Designing a nanobody against a putative pterin-4-alpha-carbinolamine dehydratase

The target is a putative pterin-4-alpha-carbinolamine dehydratase from an Actinomycetota bacterium, possibly one domain of it: MRYTPLDDEAARALPQLADWNIGDGSISREFQLRSFAVIADFVRDVISASDRLDHHPDIDIRYPNRVFIRVTTHAVGGLSTHDVELATEIDSISRRV

The starting nanobody, numbered sequentially along its chain, is: QVQLQESGGGLVQAGGSLRLSCAASGSILGIYYTGWYRQAPGKQRELLASIDSGGITDYADSVKDRFTISRDNAKNTVYLQINSLKPEDTAVYYCNSIIIGEDGIGRVYWGQGTQVTVSS

Structure prediction before any mutation:
Amino acid sequence: MRYTPLDDEAARALPQLADWNIGDGSISREFQLRSFAVIADFVRDVISASDRLDHHPDIDIRYPNRVFIRVTTHAVGGLSTHDVELATEIDSISRRV
Amino acid sequence: QVQLQESGGGLVQAGGSLRLSCAASGSILGIYYTGWYRQAPGKQRELLASIDSGGITDYADSVKDRFTISRDNAKNTVYLQINSLKPEDTAVYYCNSIIIGEDGIGRVYWGQGTQVTVSS
């Protein structure tokens, strides 16, 4: 696996991460969905994309309609280009659900 | 030490074209991402175009029909072709790159900027 480490300042410069909170070697975002039931669709698609990309986030589901996602690359002790790729895909999924 | 330098600006008549260059120098392994920005006096810096390491590009709506971003990995250089220039395109143009250094870590660099002035 080719993880290219990125420092936090480089991650902050990427427009595709504009809606993500960046710090301490991780990126995170809270998604507020239309309903609790829509969470199942969102999380299913996020897990599917994570398996396809072989990069997995922490997913925290909060009643009634929120999902908090945190992504980091343990292998490099911080952020990598794979975090950016997964976050970009997750944002795309959020626009479809 | 890694450096990023813009060139290719200047004075041009409306309707003209320029090719801006953003060259990375120093001990680098490659460029992960480059964004071209501009800033006119009294305005916020705006993102115009970007290109990633895989060659995927993105453009601001205001310029997508007139500007083209490209990269030459052998020269560690990213270009912005700016066509059909209008007086409102007058600004300092900056590049911002995430460059992977010898230590394998991607870090952000800004160039000093190159002035583009479009006369009517």
């Amino acid at each position: 696996m080719r993880y290219t480490p990125l420092d936090d300042e480089a991650a902050r410069a990427l427009p595709q991460l504009a809606d993500w909170n960046i710090g301490d070697g991780s990126i995170s975002r809270e998604f507020q969905l239309r309903s609790f039931a829509v969470i199942a669709d969102f999380v299913r698609d996020v897990i599917s994309a994570s398996d396809r990309l072989d990069h997995h986030p922490d997913i925290d589901i909060r009643y009634p309609n929120r999902v908090f996602i945190r992504v980091t690359t343990h292998a490099v002790g911080g952020l990598s280009t794979h975090d950016v790729e997964l976050a970009t895909e997750i944002d795309s999924i959020s626009r479809r659900v | 030490q890694v450096q990023l330098q813009e060139s290719g600006g200047g004075l041009v008549q409306a309707g003209g074209s320029l090719r801006l260059s953003c060259a990375a120098s120093g001990s680098i392994l490659g460029i992960y991402y480059t964004g071209w920005y501009r800033q006119a006096p009294g305005k916020q810096r705006e993102l115009l175009a970007s290109i990633d390491s895989g060659g995927i590009t993105d453009y601001a709506d205001s310029v997508k029909d007139r500007f083209t971003i490209s990269r030459d990995n052998a020269k560690n250089t990213v270009y912005l072709q700016i066509n059909s220039l209008k007086p409102e395109d007058t600004a300092v143009y900056y590049c911002n790159s995430i460059i992977i250094g010898e230590d394998g870590i991607g870090r952000v660099y800004w160039g000093q900027g190159t002035q583009v002035t479009v006369s009517s």

All structures and changes in binding described here are computed predictions, not measurements.

Round 1 changes tyrosine 32 to arginine in the nanobody's CDR1. The variant is predicted to bind far worse and is dropped. Tyr32 lies against the target's Leu6, Leu14 and Thr81, whereas the arginine variant cannot be placed reliably. A charged, flexible side chain is probably a poor substitute for a ring on this largely nonpolar patch.

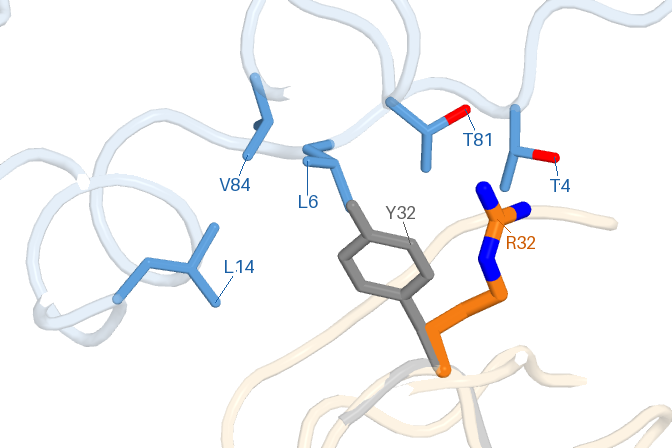
Tyrosine 32 to arginine, overlaid on the earlier pose, with the old side chain gray, the new one orange, and target residues including Leu6, Leu14 and Thr81 blue. Throughout, dashed lines are the polar contacts of just the one model drawn; the text follows the consensus of the predictions, so the two can differ.

Round 2 takes arginine 107 to histidine in CDR3. The ranking is essentially unchanged, so arginine stays. Arg107 only grazes the target's Asp7 and Ala10. Histidine forms a hydrogen bond to Asp7, and the binder's Ile105 reaches target Leu6, but these additions bring no clear advantage.

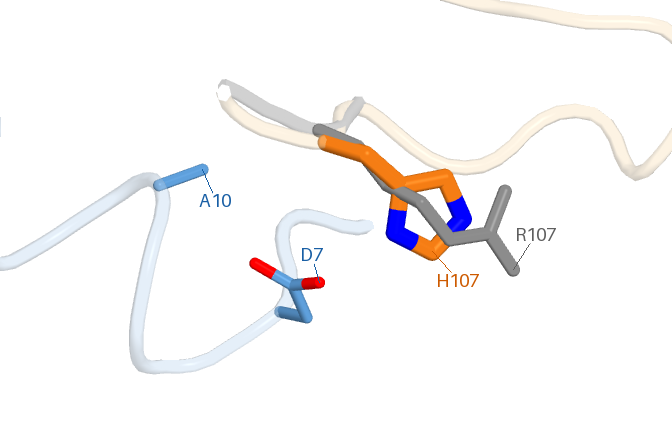
Arginine 107 to histidine, with target Asp7 and Ala10.

In round 3, changing tyrosine 33 to asparagine in CDR1 is expected to enhance affinity, and the variant becomes the best design so far. Tyrosine rests on the target's Leu14 and Pro15, while the smaller asparagine keeps only Leu14. The contacts do not explain the gain.

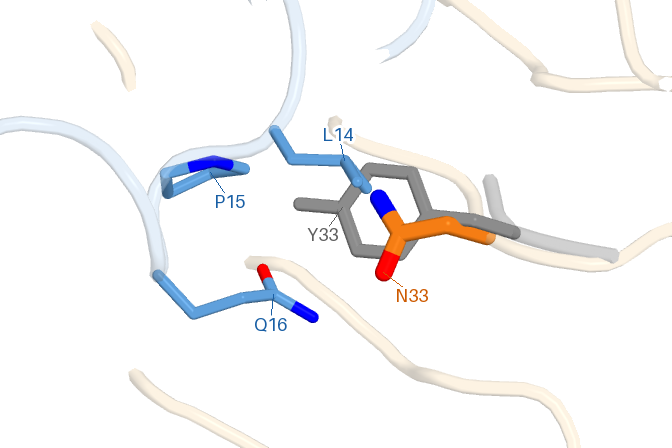
Tyrosine 33 to asparagine, with target Leu14, Pro15 and Gln16.

Round 4 combines tyrosine 32 to leucine with asparagine 96 to serine in CDR3. The pair ranks far lower than the best design so far and is discarded. Asn96 has only a marginal contact with target Ala13, and the variant has no dependable pose. Leucine may lack the reach and flat face of Tyr32, though either replacement could be responsible.

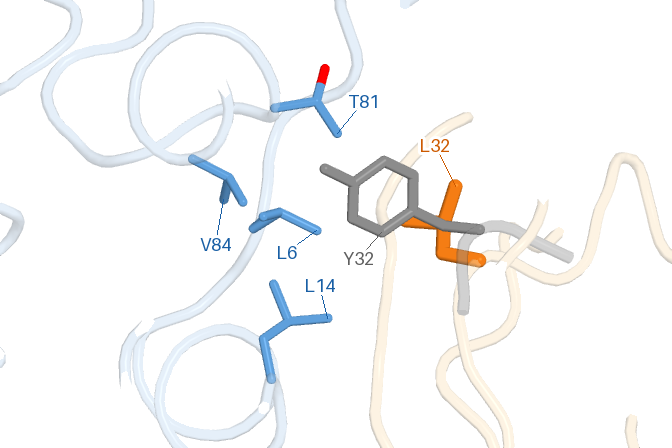
Tyrosine 32 to leucine, with target Leu6, Leu14, Thr81 and Val84.

Round 5 changes isoleucine 98 to lysine in CDR3. The calculation strongly disfavors it, and isoleucine is retained. Ile98 sits against the target's Ala10 and Leu14, and with lysine the complex becomes uncertain. Neither target residue can compensate a buried charge, which plausibly accounts for the loss.

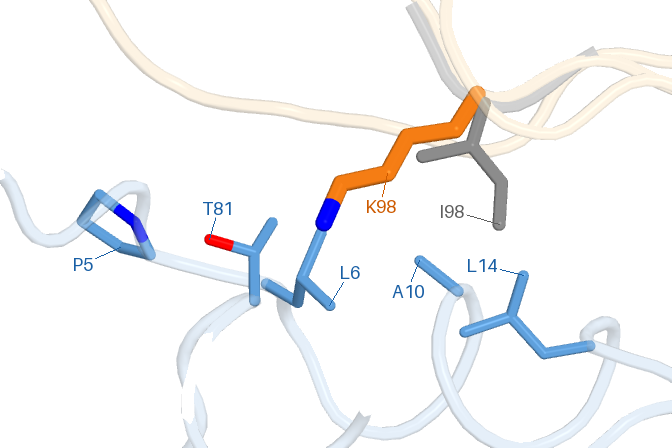
Isoleucine 98 to lysine, overlaid on the earlier pose near target Ala10 and Leu14.

Round 6 pairs serine 53 to glycine in CDR2 with glycine 106 to leucine in CDR3. This design is predicted to bind better, and both replacements are carried forward. Position 53 has no consistent target contact in either form. Gly106 makes backbone hydrogen bonds with the target's Pro5 and Asp7, and leucine preserves them while laying a side chain against Thr4 and Leu6. The binder's Ile98 also reaches target Ala13, and its Arg107 forms a salt bridge with Asp7. Added nonpolar packing is an attractive explanation, but the two replacements are not tested separately.

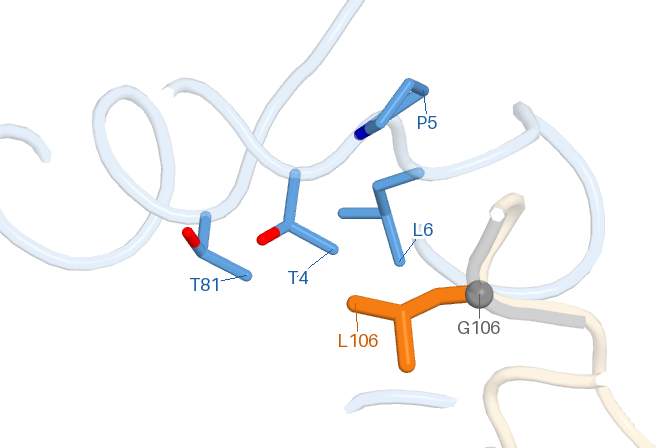
Glycine 106 to leucine, with target Thr4, Pro5, Leu6 and Thr81.

Round 7 changes threonine 34 to serine in CDR1. It ranks higher and becomes the best design so far. Neither residue makes lasting contact with the target, so any benefit from removing the methyl group is presumably indirect.

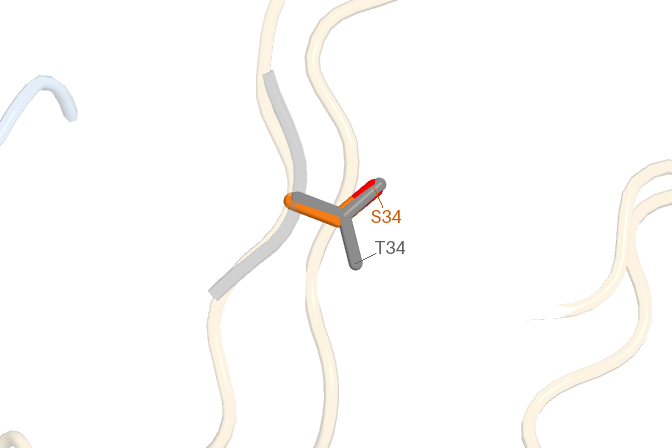
Threonine 34 to serine, with no target residue near enough to show.

In round 8, tyrosine 32 to serine is expected to reduce affinity sharply, and it is not kept. At this stage Tyr32 touches the target's Leu14 and Thr81, and serine holds neither. The binder's framework Leu47 also leaves target Pro15, and its Ile100 leaves Thr4. These wider losses suggest that the ring helps seat the whole nanobody.

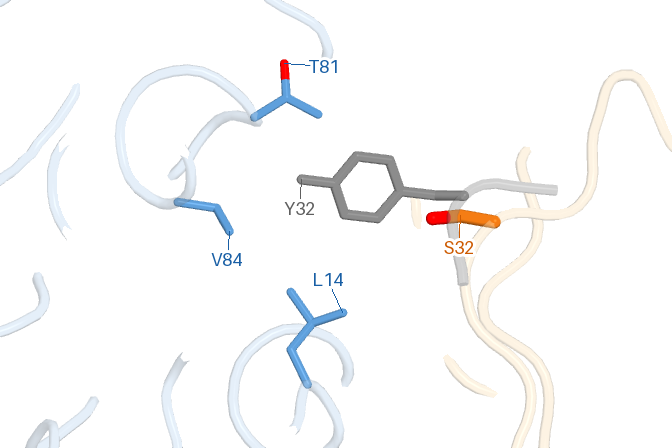
Tyrosine 32 to serine, with target Leu14, Thr81 and Val84.

Round 9 returns to tyrosine 32 to arginine, now in the best design so far. Again it ranks far lower and is dropped. The packing on target Leu14 and Thr81 gives way to an uncertain pose, so the intervening replacements do not appear to make arginine tolerable.

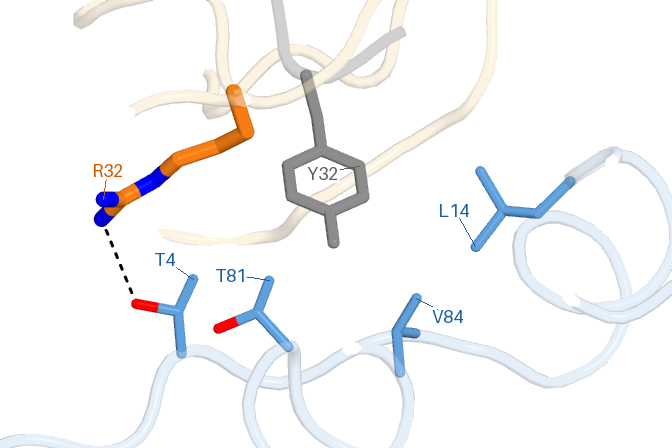
Tyrosine 32 to arginine, with target Thr4, Leu14, Thr81 and Val84.

Round 10 makes two CDR3 replacements, isoleucine 98 to leucine and glycine 104 to phenylalanine. The variant is predicted to bind worse, and neither is adopted. Leu98 keeps the target's Ala10 and Leu14 but loses Ala13. Gly104 only skims target Thr4 and Pro5, whereas phenylalanine lies against Arg2. Meanwhile, the binder's Leu106 loses its packing on Thr4 and its backbone bond to Asp7, and the Arg107 salt bridge breaks. The new contact seems a poor trade for this disturbance, whichever replacement causes it.

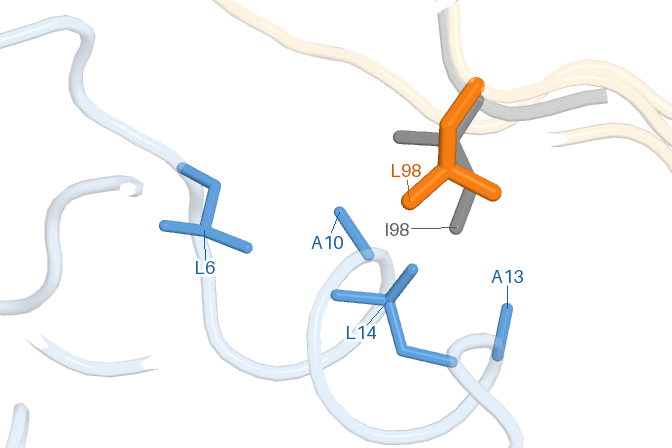
Isoleucine 98 to leucine, with target Leu6, Ala10, Ala13 and Leu14.

Round 11 joins asparagine 96 to serine with leucine 106 to phenylalanine. The combination is heavily disfavored by the calculation and is set aside. Phe106 preserves the leucine's contacts and adds target Thr81, while the binder's positions 96 and 98 both lose touch with target Ala13. The ring may be too bulky, or Asn96 may support the loop. This pair cannot distinguish the two, but it shows that an extra contact need not improve a design.

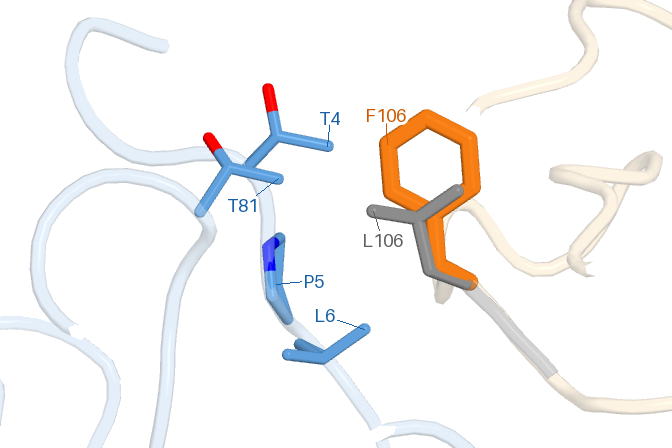
Leucine 106 to phenylalanine, with target Thr4, Pro5, Leu6 and Thr81.

Round 12 changes aspartate 52 to asparagine in CDR2. Predicted affinity stays about level, and aspartate remains. Neither side chain engages the target consistently, which fits the small effect of removing this charge.

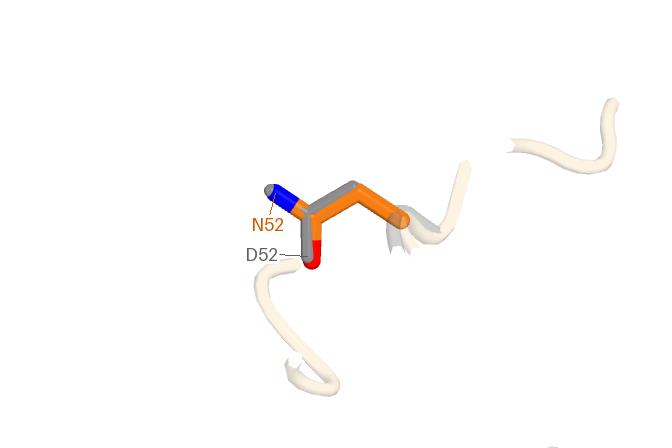
Aspartate 52 to asparagine, with no target residue close enough to draw.

Round 13 combines asparagine 33 to tyrosine with isoleucine 100 to leucine in CDR3. The calculation favors the pair, giving a new best design so far. The restored Tyr33 adds target Pro15 to the Leu14 contact. Leu100 only brushes target Thr4, where isoleucine packed, and the binder's Ile98 loses Ala13. A ring suits a proline surface, yet removing this same ring was favored in round 3. The gain may therefore come from Leu100 or depend on the other replacements now present.

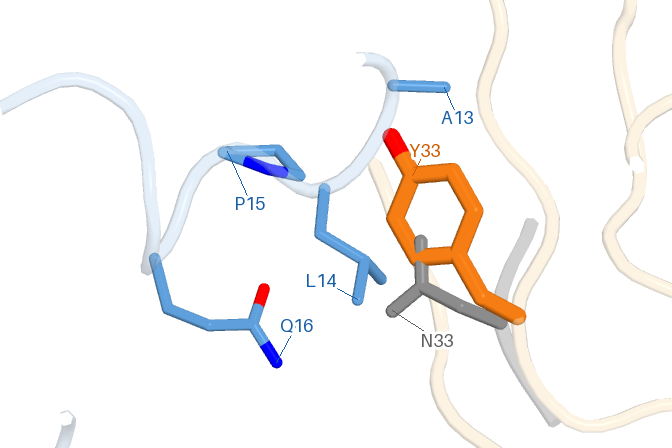
Asparagine 33 to tyrosine, with target Ala13, Leu14, Pro15 and Gln16.

In round 14, isoleucine 105 to valine and valine 108 to tryptophan, both in CDR3, are together expected to reduce affinity greatly. Neither is kept. Ile105 rests on the target's Pro5 and Asp7, and Val108 fits against Glu9, Ala10 and Ala13 on a helix. No reliable complex emerges for the variant. Tryptophan may be too large for that close approach, although shortening residue 105 could also contribute.

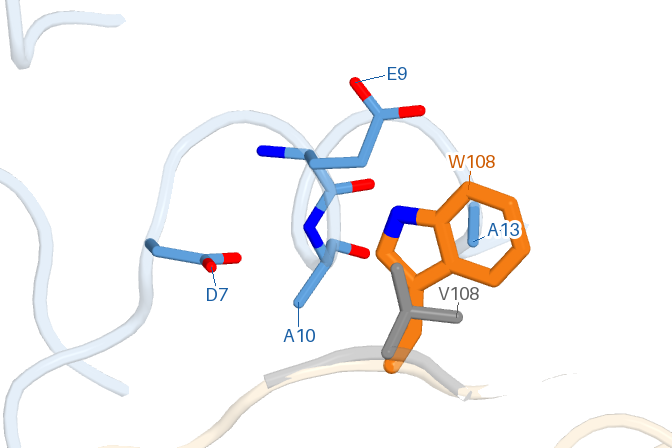
Valine 108 to tryptophan, with target Asp7, Glu9, Ala10 and Ala13.

Round 15 tests tyrosine 32 to glycine with isoleucine 98 to phenylalanine. The design ranks far lower and is discarded. Both original side chains meet target Leu14, with Tyr32 also on Thr81 and Ile98 on Ala10, and the variant's placement is uncertain. A ring at 98 apparently cannot make up for the one removed at 32, and may itself crowd the helix.

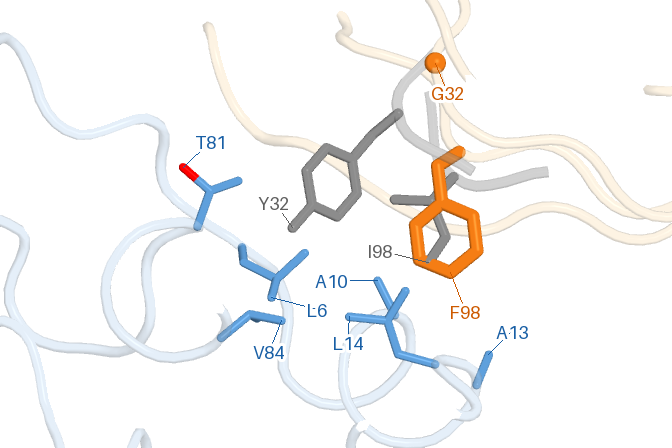
Tyrosine 32 to glycine and isoleucine 98 to phenylalanine, with target residues including Ala10, Leu14 and Thr81.

Round 16 couples tyrosine 32 to phenylalanine with arginine 107 to glutamine. Predicted binding is much worse, so the best design so far stands. The nanobody shifts on the target, and Phe32 loses Thr81 and only grazes Leu14. Neutral Gln107 gives up the salt bridge to target Asp7, and the binder's Ile105 comes away from Pro5 and Asp7. Loss of the hydroxyl, the charge or both could underlie the shift.

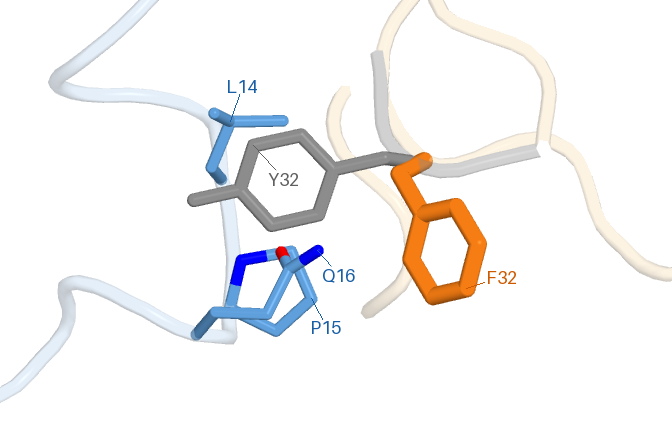
Tyrosine 32 to phenylalanine, with the old binder overlaid on the new pose near target Leu14, Pro15 and Gln16.

Round 17 introduces tyrosine 32 to phenylalanine alongside isoleucine 98 to tyrosine. The calculation strongly disfavors this pair, and it is dropped. The original packing around target Ala10, Leu14 and Thr81 is replaced by an unreliable pose. Tyrosine may overfill the space at 98, but Phe32 is common to this round and the previous one and could be at fault.

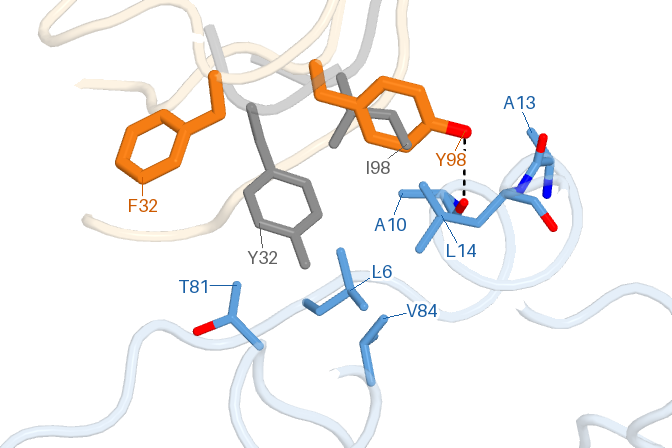
Tyrosine 32 to phenylalanine and isoleucine 98 to tyrosine, with target residues including Ala10, Leu14 and Thr81.

Round 18 changes leucine 106 to glutamine. The variant is predicted to bind far worse, and leucine stays. Leu106 covers the target's Thr4 and Leu6 beside its backbone bonds to Pro5 and Asp7, whereas glutamine yields no trustworthy pose. Since glycine is tolerated here, the likely problem is a polar amide pressed against a nonpolar surface, beyond the simple loss of packing.

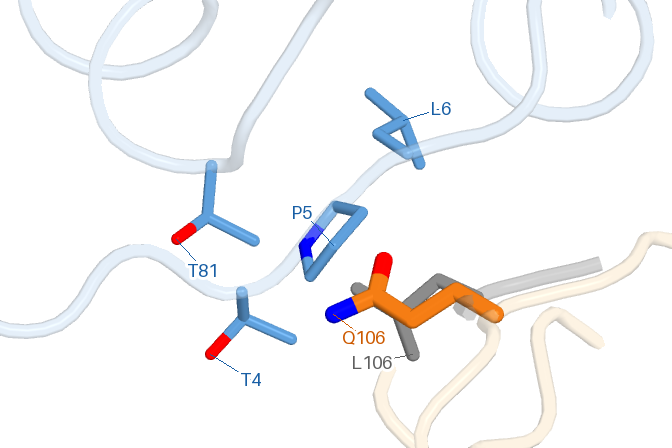
Leucine 106 to glutamine, overlaid on the earlier pose near target Thr4, Pro5, Leu6 and Thr81.

The best design overall comes from round 13. It carries Ser34, Gly53, Leu100 and Leu106, with Tyr33 restored, and ranks far higher than the start, with a confidently predicted interface. Its sequence is: QVQLQESGGGLVQAGGSLRLSCAASGSILGIYYSGWYRQAPGKQRELLASIDGGGITDYADSVKDRFTISRDNAKNTVYLQINSLKPEDTAVYYCNSIILGEDGILRVYWGQGTQVTVSS

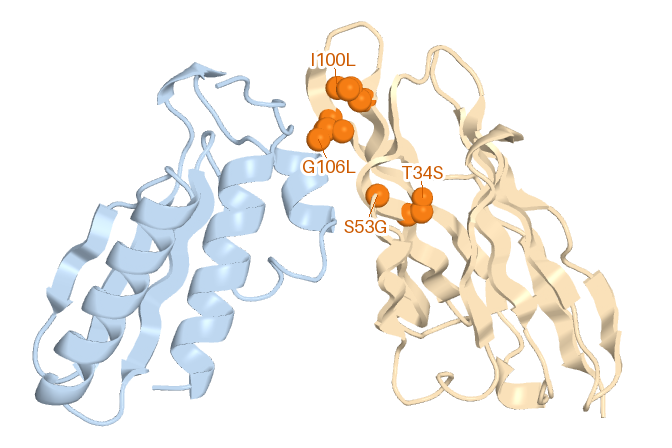
The final complex, with the target pale blue, the binder pale orange and the side chains that differ from the start as orange spheres.

For this target, the predictions favor a binder that covers the nonpolar surface around Ala10 and Leu14 and pairs its backbone with the loop from Thr4 to Asp7. They favor tyrosine at binder position 32, against target Leu14 and Thr81, and isoleucine at 98, against Ala10 and Leu14. In CDR3, the preferred arrangement has Ile105 on target Pro5 and Asp7, Leu106 on Thr4 and Leu6 with its backbone bonds intact, Arg107 paired with Asp7, and a compact Val108 against the helix. The binder's Tyr33 and Leu47 cover target Pro15, although position 33 also accepts asparagine, and histidine is tolerated at 107 in the starting design.

The clearest things to avoid are arginine or serine at binder position 32, lysine at 98 and glutamine at 106. Aromatic residues at 98, 104, 106 and 108 are also disfavored, though only in combination with other replacements. Away from the interface, the calculation favors serine at 34 for reasons the contacts do not reveal.